The target was the glutathione-dependent formaldehyde-activating protein from Tieghemostelium lacteum.

Target sequence: MFEIHFNKHLLQTFKMSTTEDQQKQQLKTYNGSCHCKAITYEAEMDLSQGTGKCNCSICFKSRNWIAFIKDVNQFKLLTGKEMLGNYQFGKKTCTHHFCKACGVRVYLYGNMGNFDFICLNVPTIDNLSQKEFSELTIKCSNGASDDFYNQPEFFSHL

Starting minibinder: DKLIKVLLKVLALVEKIHYNSWFPIPLKIKEEFLEDIDNYYKILKKFKKKTKDKEDIEVIEAAMLELKVLKEKVKEMIYYKQ

The predicted pose of the binder on its target:
């Protein structure tokens, strides 16, 4: 009795959790800005693929909540290029962009050698409701330990 | 029951890969995911040959299909060298 119900649960789980359904891209156009609106952008992306927070010092101090854009052509800076501040550190593989007027972090550009990417600061998106923000999946990464594939032990403060 | 234990490990692997699929991973981890997928697929194939219960065969086949699709997902995941 118990094992029969358990096998039916496993079957349903595998059928409902198909990777093929999660691979389907649903690209949408998002518009965003810093607080003072000096910097604006447009991005095509699928937020349902997940978003992230990290406990490494730069992410924690800046309160980053990011979404990954693997094709940099999906991101367009529309206005305010001259208002972009730039911050790099370490190997300088990432450039953190913020508004020089209002201080809000907008995006970062990264280059890992053979590819480049954009990480968008999710709260800068203007065409999402608070309800839609609350429904996004957030994955917490342990960047402080260079462990980006396991959830950190402590993450509720991120 | 050895089959149930393997199926639960496959689910854990699927969940771990899905948790990490939104962002680039280290190349070593990508390679480990691919190896684990292949190993569990082989194990489930052996169980399928030995199993006569219709419902167990269905679960095995669903898990094997998920592993095939998961492998293609992992192949497309962006990676970096540490």
């Amino acid at each position: 009795m118990f094992e029969i119900h358990f096998n039916k649960h496993l079957l349903q789980t595998f059928k409902m959790s198909t990777t093929e359904d999660q691979q389907k891209q649903q690209l949408k156009t998002y518009n965003g800005s810093c607080h003072c609106k000096a910097i604006t952008y447009e991005a095509e992306m699928d937020l349902s693929q997940g978003t992230g927070k990290c406990n490494c010092s730069i992410c924690f101090k800046s309160r980053n909540w990011i979404a990954f854009i693997k094709d940099v052509n999906q991101f367009k800076l529309l206005t305010g290029k001259e208002m972009l501040g730039n911050y790099q550190f370490g190997k300088k593989t990432c450039t953190h962009h913020f508004c020089k007027a209002c201080g809000v972090r907008v995006y970062l550009y990264g280059n890992m050698g053979n590819f480049d990417f954009i990480c968008l600061n999710v709260p800068t998106i203007d065409n999402l409701s608070q309800k839609e923000f609350s429904e996004l999946t957030i994955k917490c990464s342990n960047g402080a330990s260079d462990d980006f594939y396991n959830q950190p032990e402590f993450f509720s403060h991120l | 029951d050895k089959l149930i234990k393997v199926l639960l490990k496959v689910l854990a692997l699927v969940e771990k890969i899905h948790y990490n699929s939104w962002f680039p991973i280290p190349l070593k981890i990508k390679e480990e995911f691919l190896e684990d997928i292949d190993n569990y697929y082989k194990i489930l194939k052996k169980f399928k040959k030995k199993t006569k219960d219709k419902e167990d065969i269905e679960v095995i086949e669903a898990a094997m299909l998920e592993l095939k699709v998961l492998k293609e997902k992992v192949k497309e995941m962006i990676y970096y060298k540490q």

All the structures and binding outcomes here were predicted by computer, and none was measured.

## Trial 1

Let's talk about p.Ile4Glu + p.Asn20Arg + p.Ala63Val + p.Tyr79His. It was predicted to hurt binding. In the starting binder, Ile4 lay against target Glu3 and Phe6, Asn20 hydrogen-bonded to the backbone of target Tyr149, Ala63 met target Phe14, and Tyr79 grazed target Phe115. The variant could not be placed reliably, so its contacts were unknown. A glutamate beside an acid and an aromatic ring was one plausible problem.

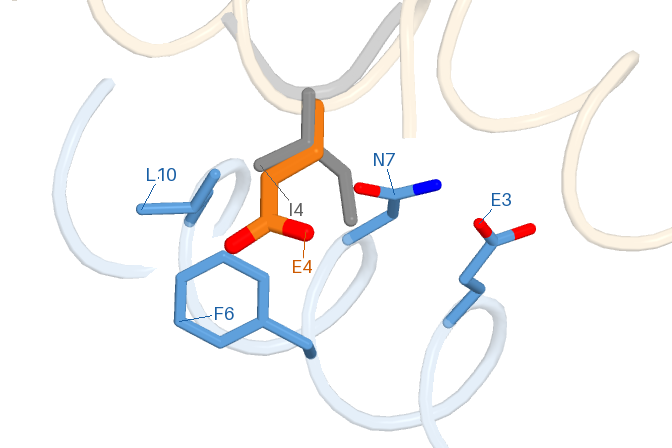
The p.Ile4Glu swap near target Glu3, Phe6, Asn7 and Leu10, with the old side chain gray, the new one orange and target residues blue. Throughout, dashed lines are the polar contacts of just the one model drawn; only those that persist from model to model count as bonds in the text.

## Trial 2

In the p.Val14Gln + p.Asn20Phe + p.Val69Gln variant, predicted recognition of the target was poorer than at the start. Binder Val14 had brushed target Ser17, and Val69 had rested on target Thr19 and Glu20. Again, no trustworthy complex emerged. Both trials had replaced binder Asn20, which hinted that this small polar residue mattered, though other swaps came along each time.

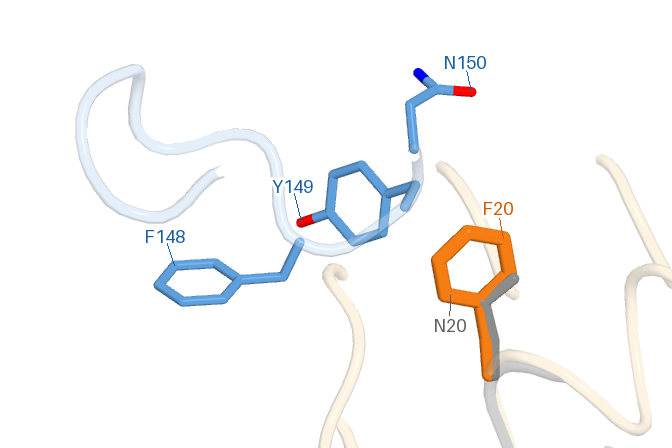
The p.Asn20Phe swap beside target Phe148, Tyr149 and Asn150.

## Trial 3

With p.Leu8Phe + p.Asp56Leu + p.Ile78Gln, the binder was predicted to grip the target far better. Binder Phe8 met target Phe6 as the leucine had, now ring against ring. Leu56 gave up the aspartate's hydrogen bond to target Asn7. Gln78 let go of target Phe68 but kept Lys70 and Phe115, and a polar amide may have suited the neighboring lysine. Elsewhere, binder Tyr19, Leu65 and Val69 picked up target Tyr149, Thr18 and Asp21, respectively.

Other contacts were lost, and the balance did not readily explain so large a gain. All three swaps were carried forward.

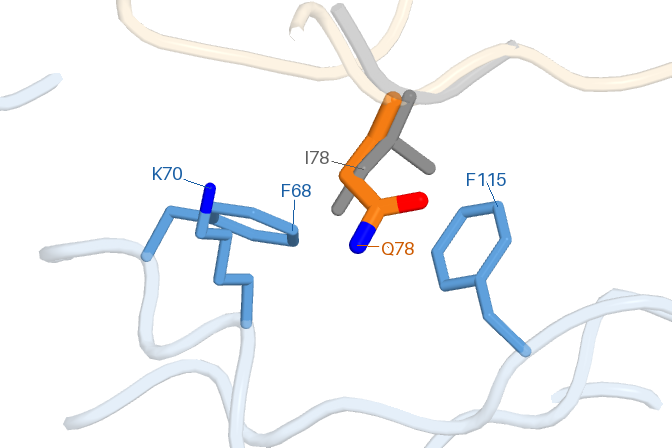
The p.Ile78Gln swap among target Phe68, Lys70 and Phe115.

## Trial 4

Next came p.Leu56Asn + p.Glu66Leu + p.Gln78His, predicted to be on par with the best design so far. Binder Asn56 restored a hydrogen bond to target Asn7, and His78 traded target Phe115 for Phe68. Binder Glu66 had hydrogen-bonded to target Ser17 and Thr18, but close to the like charge of Asp21. Leucine shed both the bonds and the repulsion while staying against target Phe14, Ser17 and Thr18. Gains and losses may have canceled, and nothing was kept.

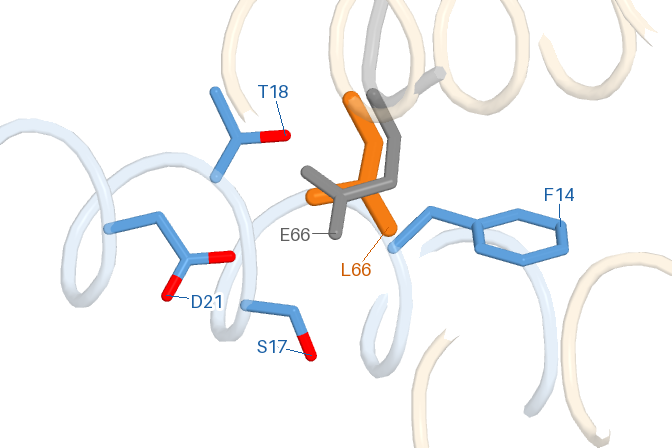
The p.Glu66Leu swap with target Phe14, Ser17, Thr18 and Asp21.

## Trial 5

Modelling p.Leu7Ile + p.Val14Leu + p.Tyr19Trp + p.Leu65Tyr suggested far poorer binding. Binder Leu7 had touched target Phe14, and Leu65 target Thr18. Binder Tyr19 had nestled among target Lys139, Tyr149, Asn150 and Gln151, hydrogen-bonding to the backbone of Cys140. Most of these swaps added bulk, so crowding was conceivable, but there was no dependable structure to check.

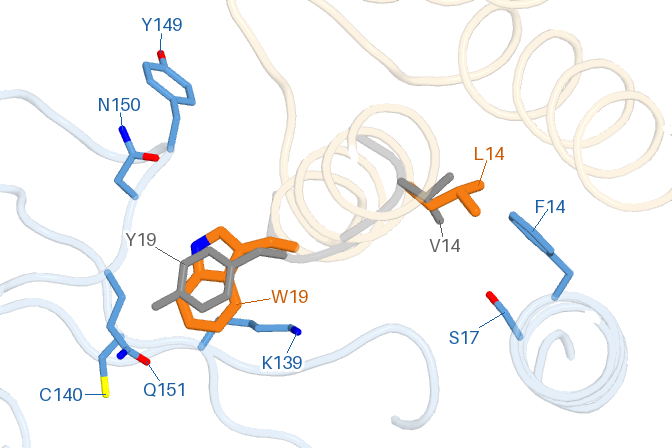
The p.Tyr19Trp and p.Val14Leu swaps, with target Phe14, Ser17, Lys139, Cys140 and Tyr149 to Gln151.

## Trial 6

Given p.Phe8Met + p.Phe23Leu, the variant was expected to roughly equal the best design so far. Binder Met8 only skimmed target Phe6 and Leu10, while Leu23, in the loop after the first helix, held on to target Phe68. Apparently neither position strictly needed a ring when the replacement was hydrophobic. Both phenylalanines stayed.

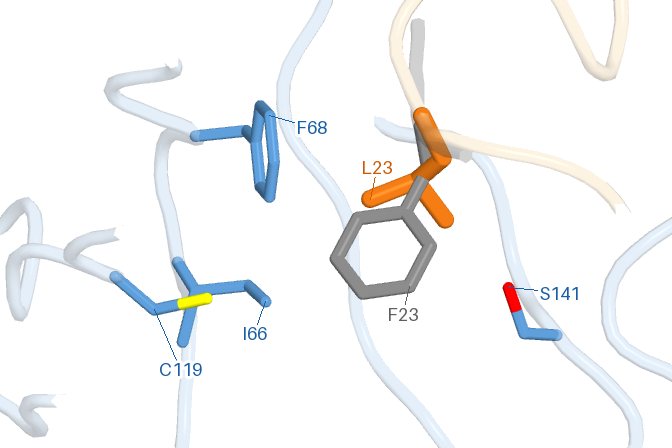
The p.Phe23Leu swap near target Ile66, Phe68, Cys119 and Ser141.

## Trial 7

Now take p.Val10Leu + p.Val59Leu, which was predicted to hurt binding badly. Binder Val10 had leaned on target Phe14. Val59, on the binder's third helix, had fitted among target Asn7, Leu10, Leu11 and Phe14. The variant found no convincing placement. Leucine is longer than valine and branches farther from the backbone, so a snug site might have rejected its shape.

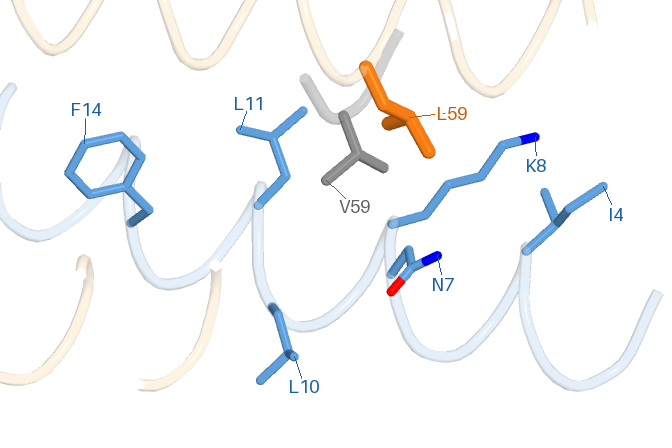
The p.Val59Leu swap facing target Asn7, Leu10, Leu11 and Phe14.

## Trial 8

In the p.Phe8Trp + p.Tyr79Trp variant, computed recognition was poorer than in the best design so far. The larger ring at binder position 8 still reached only target Phe6. Binder Trp79 lost the backbone hydrogen bond that Tyr79 had made to target Asn114, leaving glancing contact there and at Phe115. Binder Tyr19 also lost its bond to target Cys140. New hydrophobic contacts from binder Phe23 seemingly did not compensate.

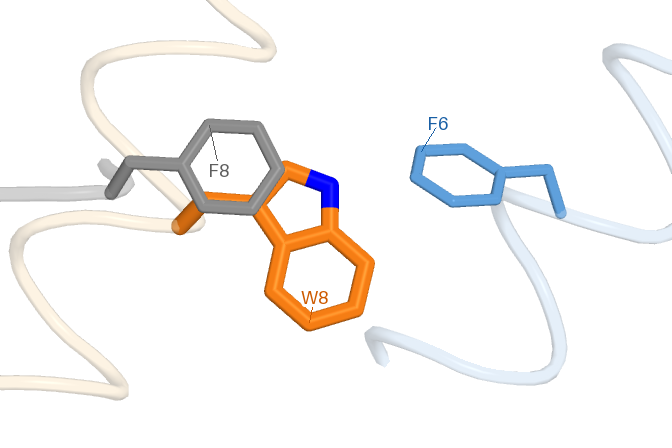
The p.Phe8Trp swap beside target Phe6.

## Trial 9

With p.Val14Arg + p.Glu66Leu, the binder was predicted to grip better. Where valine had hardly reached target Ser17, binder Arg14 lay along it and formed salt bridges with target Glu20 and Asp21. Binder Leu66 again covered target Phe14, Ser17 and Thr18, removing a negative charge near Asp21. Binder Lys73 lost its own salt bridge to that aspartate, while Phe23 and Pro24 gained target Met112.

Adding a positive charge and removing a negative one both made sense beside this acidic patch. The pair was carried forward.

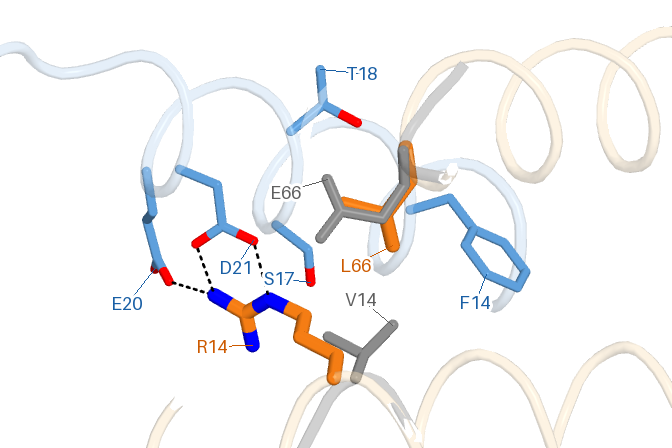
The p.Glu66Leu and p.Val14Arg swaps along target Phe14, Ser17, Thr18, Glu20 and Asp21.

## Trial 10

For p.Asn20Phe + p.Phe23Tyr, the prediction was looser binding than the best design so far. Binder Phe20 still touched target Tyr149, and Tyr23 still touched target Phe68 and Met112, so the contacts explained little. The new hydroxyl may have been unwelcome in hydrophobic surroundings, or position 20 may have preferred asparagine.

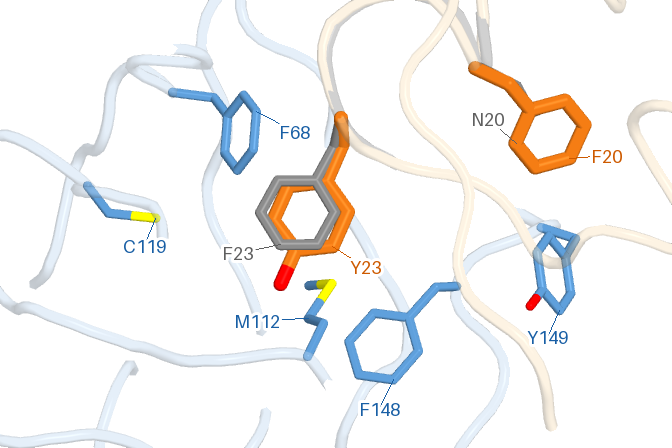
The p.Phe23Tyr and p.Asn20Phe swaps with target Phe68, Met112, Cys119, Phe148 and Tyr149.

## Trial 11

The model of p.Leu11Gly + p.Trp22Leu + p.Gln82Ile pointed to far poorer binding. Binder Leu11 had covered target Thr13 and Phe14. Glycine left almost no contact, and it also tends to destabilize helices. Binder Trp22 had spread across target Gly50, Thr51, Gly52, Ile66 and Lys139, where the glycines leave room for a broad, flat ring. Leucine fell short of Gly52 and Ile66. Binder Phe23 took those up, but lost target Met112.

Binder position 82 made no lasting contact either way, so the other two swaps were the likelier causes.

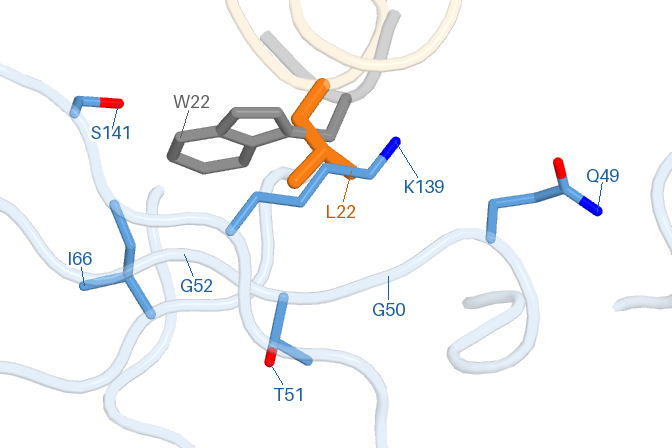
The p.Trp22Leu swap over target Gln49 to Gly52, Ile66, Lys139 and Ser141.

## Trial 12

Given p.Ser21Glu + p.Phe23Met + p.Val59Ile, the variant was expected to about match the best design so far. Binder Glu21 made only faint contact with target Gln49 and Lys70, and Met23 kept target Phe68 but lost Met112. Binder Ile59 had the same neighbors as valine. Unlike leucine, isoleucine shares valine's branch next to the backbone, which may be why it fitted. The set was not adopted.

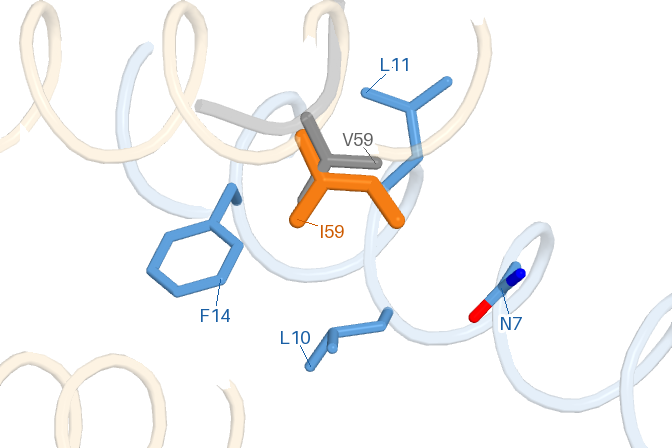
The p.Val59Ile swap with target Asn7, Leu10, Leu11 and Phe14.

## Trial 13

Let's turn to p.Phe8Tyr + p.Val10Leu + p.Ala62Val. It left predicted binding about unchanged and was not kept. Binder Tyr8 stayed on target Phe6, and Leu10 on target Phe14. Binder Val62 settled against target Leu11, Phe14 and Lys15, more firmly than alanine had, but neighboring Val59 lost target Asn7 and Phe14. The tolerance of leucine at binder position 10 here shifted suspicion for trial 7 toward p.Val59Leu.

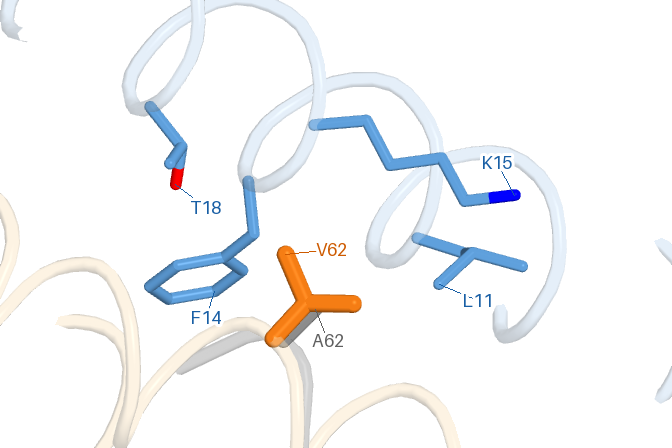
The p.Ala62Val swap near target Leu11, Phe14, Lys15 and Thr18.

## Trial 14

In the p.Ile4Met + p.Asn20Ser + p.Ala63His variant, predicted recognition was far poorer than in the best design so far. Binder Ile4, Asn20 and Ala63 had contacted target Phe6, Tyr149 and Phe14, respectively, and their replacements gave no credible complex. These positions had also changed together in trial 1. Perhaps only a small residue at position 63 left room for the target's ring, but the effects could not be separated.

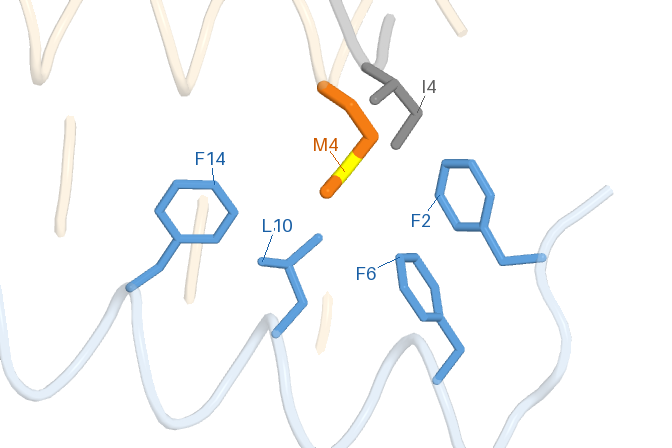
The p.Ile4Met swap among target Phe2, Phe6, Leu10 and Phe14.

## Trial 15

With p.Leu7Ala + p.Tyr19Glu + p.Val59Ile + p.Leu65Asn, the modelled grip improved. Binder Ala7 still reached target Phe14, Ile59 kept valine's partners, and Asn65 withdrew to a light touch on target Thr18. Binder Glu19 gave up the tyrosine's extensive contacts, including hydrogen bonds to the backbone of target Cys140 and Gln151, and merely grazed Lys139.

Meanwhile, binder Asn20 gained a hydrogen bond to target Lys139, and Trp22 extended to target Gln49 and Phe68. Trimming side chains may have let the loop seat better. All four swaps were carried forward.

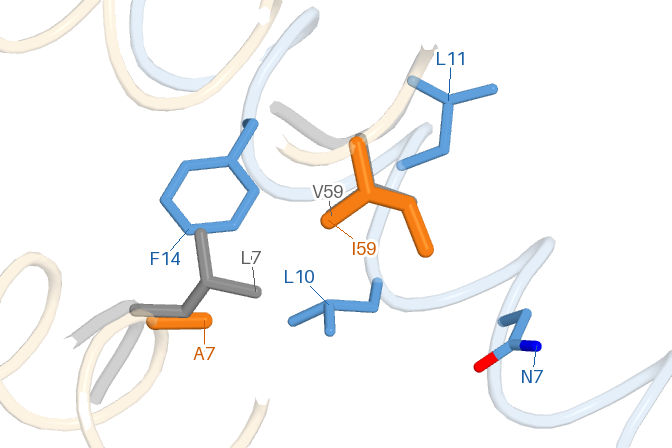
The p.Val59Ile and p.Leu7Ala swaps against target Asn7, Leu10, Leu11 and Phe14.

## Trial 16

The p.Arg14Val + p.Ile59Val + p.Gln78Pro variant came out with looser predicted binding than the best design so far. Binder Val14 lost the salt bridges to target Glu20 and Asp21, although binder Lys73 recovered one to Asp21. Binder Val59 no longer reached target Leu11, and Trp22 slipped off target Gln49 and Phe68. Pro78 kept glutamine's partners. Weaker charge pairing and looser packing could both have contributed.

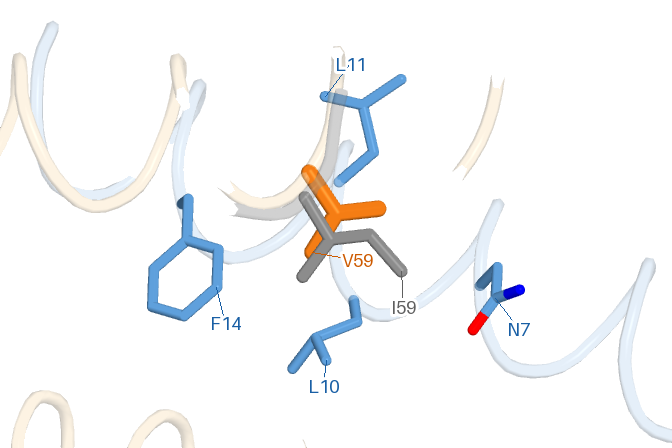
The p.Ile59Val swap beside target Asn7, Leu10, Leu11 and Phe14.

## Trial 17

Modelling p.Arg14Val + p.Ile59Val + p.Leu66Glu + p.Gln78Pro suggested far poorer binding. The binder's arginine salt bridges were gone again, and Val59 retained only target Asn7 and Leu11. Binder Glu66 regained hydrogen bonds to target Ser17 and Thr18. Yet that swap was the only difference from trial 16, and the predicted loss was larger. In this background, those bonds apparently did not repay the cost of a carboxylate near target Phe14 and Asp21.

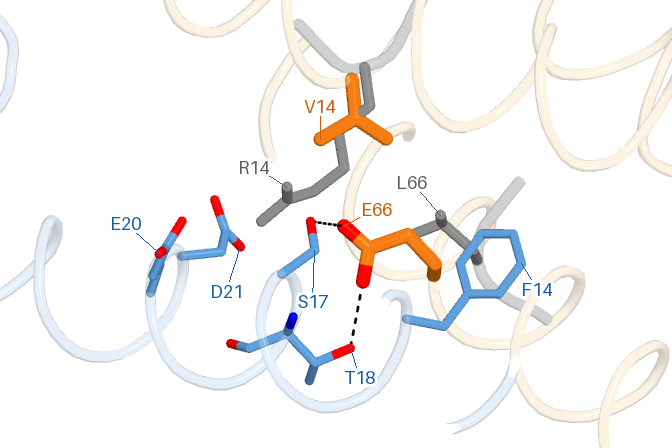
The p.Leu66Glu and p.Arg14Val swaps with target Phe14, Ser17, Thr18, Glu20 and Asp21.

## What the target wants

The best design overall came from trial 15 and included the swaps from trials 3 and 9. Its interface was modelled with confidence, and it was predicted to bind far better than the start.

Final sequence: DKLIKVAFKVLALREKIHENSWFPIPLKIKEEFLEDIDNYYKILKKFKKKTKDKELIEIIEAAMNLLKVLKEKVKEMQYYKQ

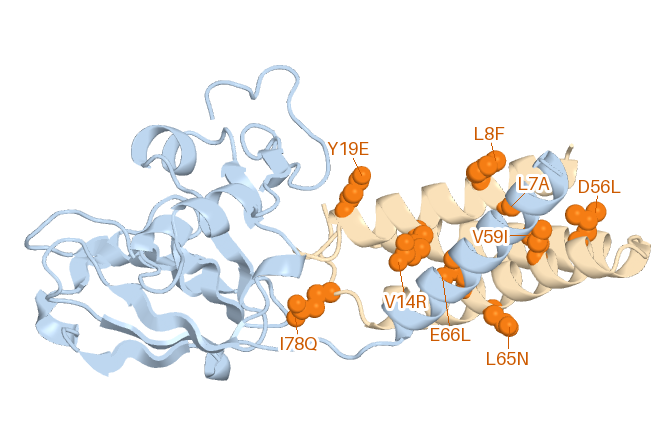
The final complex, with the target pale blue, the binder pale orange and side chains that differ from the start as orange spheres.

The predictions favored a close hydrophobic fit along the target helix bearing Phe6, Leu10, Leu11 and Phe14. On the binder, that meant Ile4, Leu11, phenylalanine or a similar residue at 8, small residues at 7 and 63, and isoleucine or valine at 59. Toward target Glu20 and Asp21, they favored a positive charge at binder position 14 and leucine over glutamate at 66.

At the target's second patch, they favored binder Trp22 across Gly50 to Gly52 and Ile66, a nonpolar residue at 23 beside Pro24 against target Phe68 and Met112, and Asn20 by target Lys139 and Tyr149. Binder Gln78 served near target Lys70 and Phe115.

The changes to avoid, going by the predictions, were replacing binder Asn20, shrinking Leu11 or Trp22, enlarging Ala63, putting leucine at 59 and adding tryptophan at 8, 19 or 79. Those were all tested alongside other swaps, so each warning remained an inference.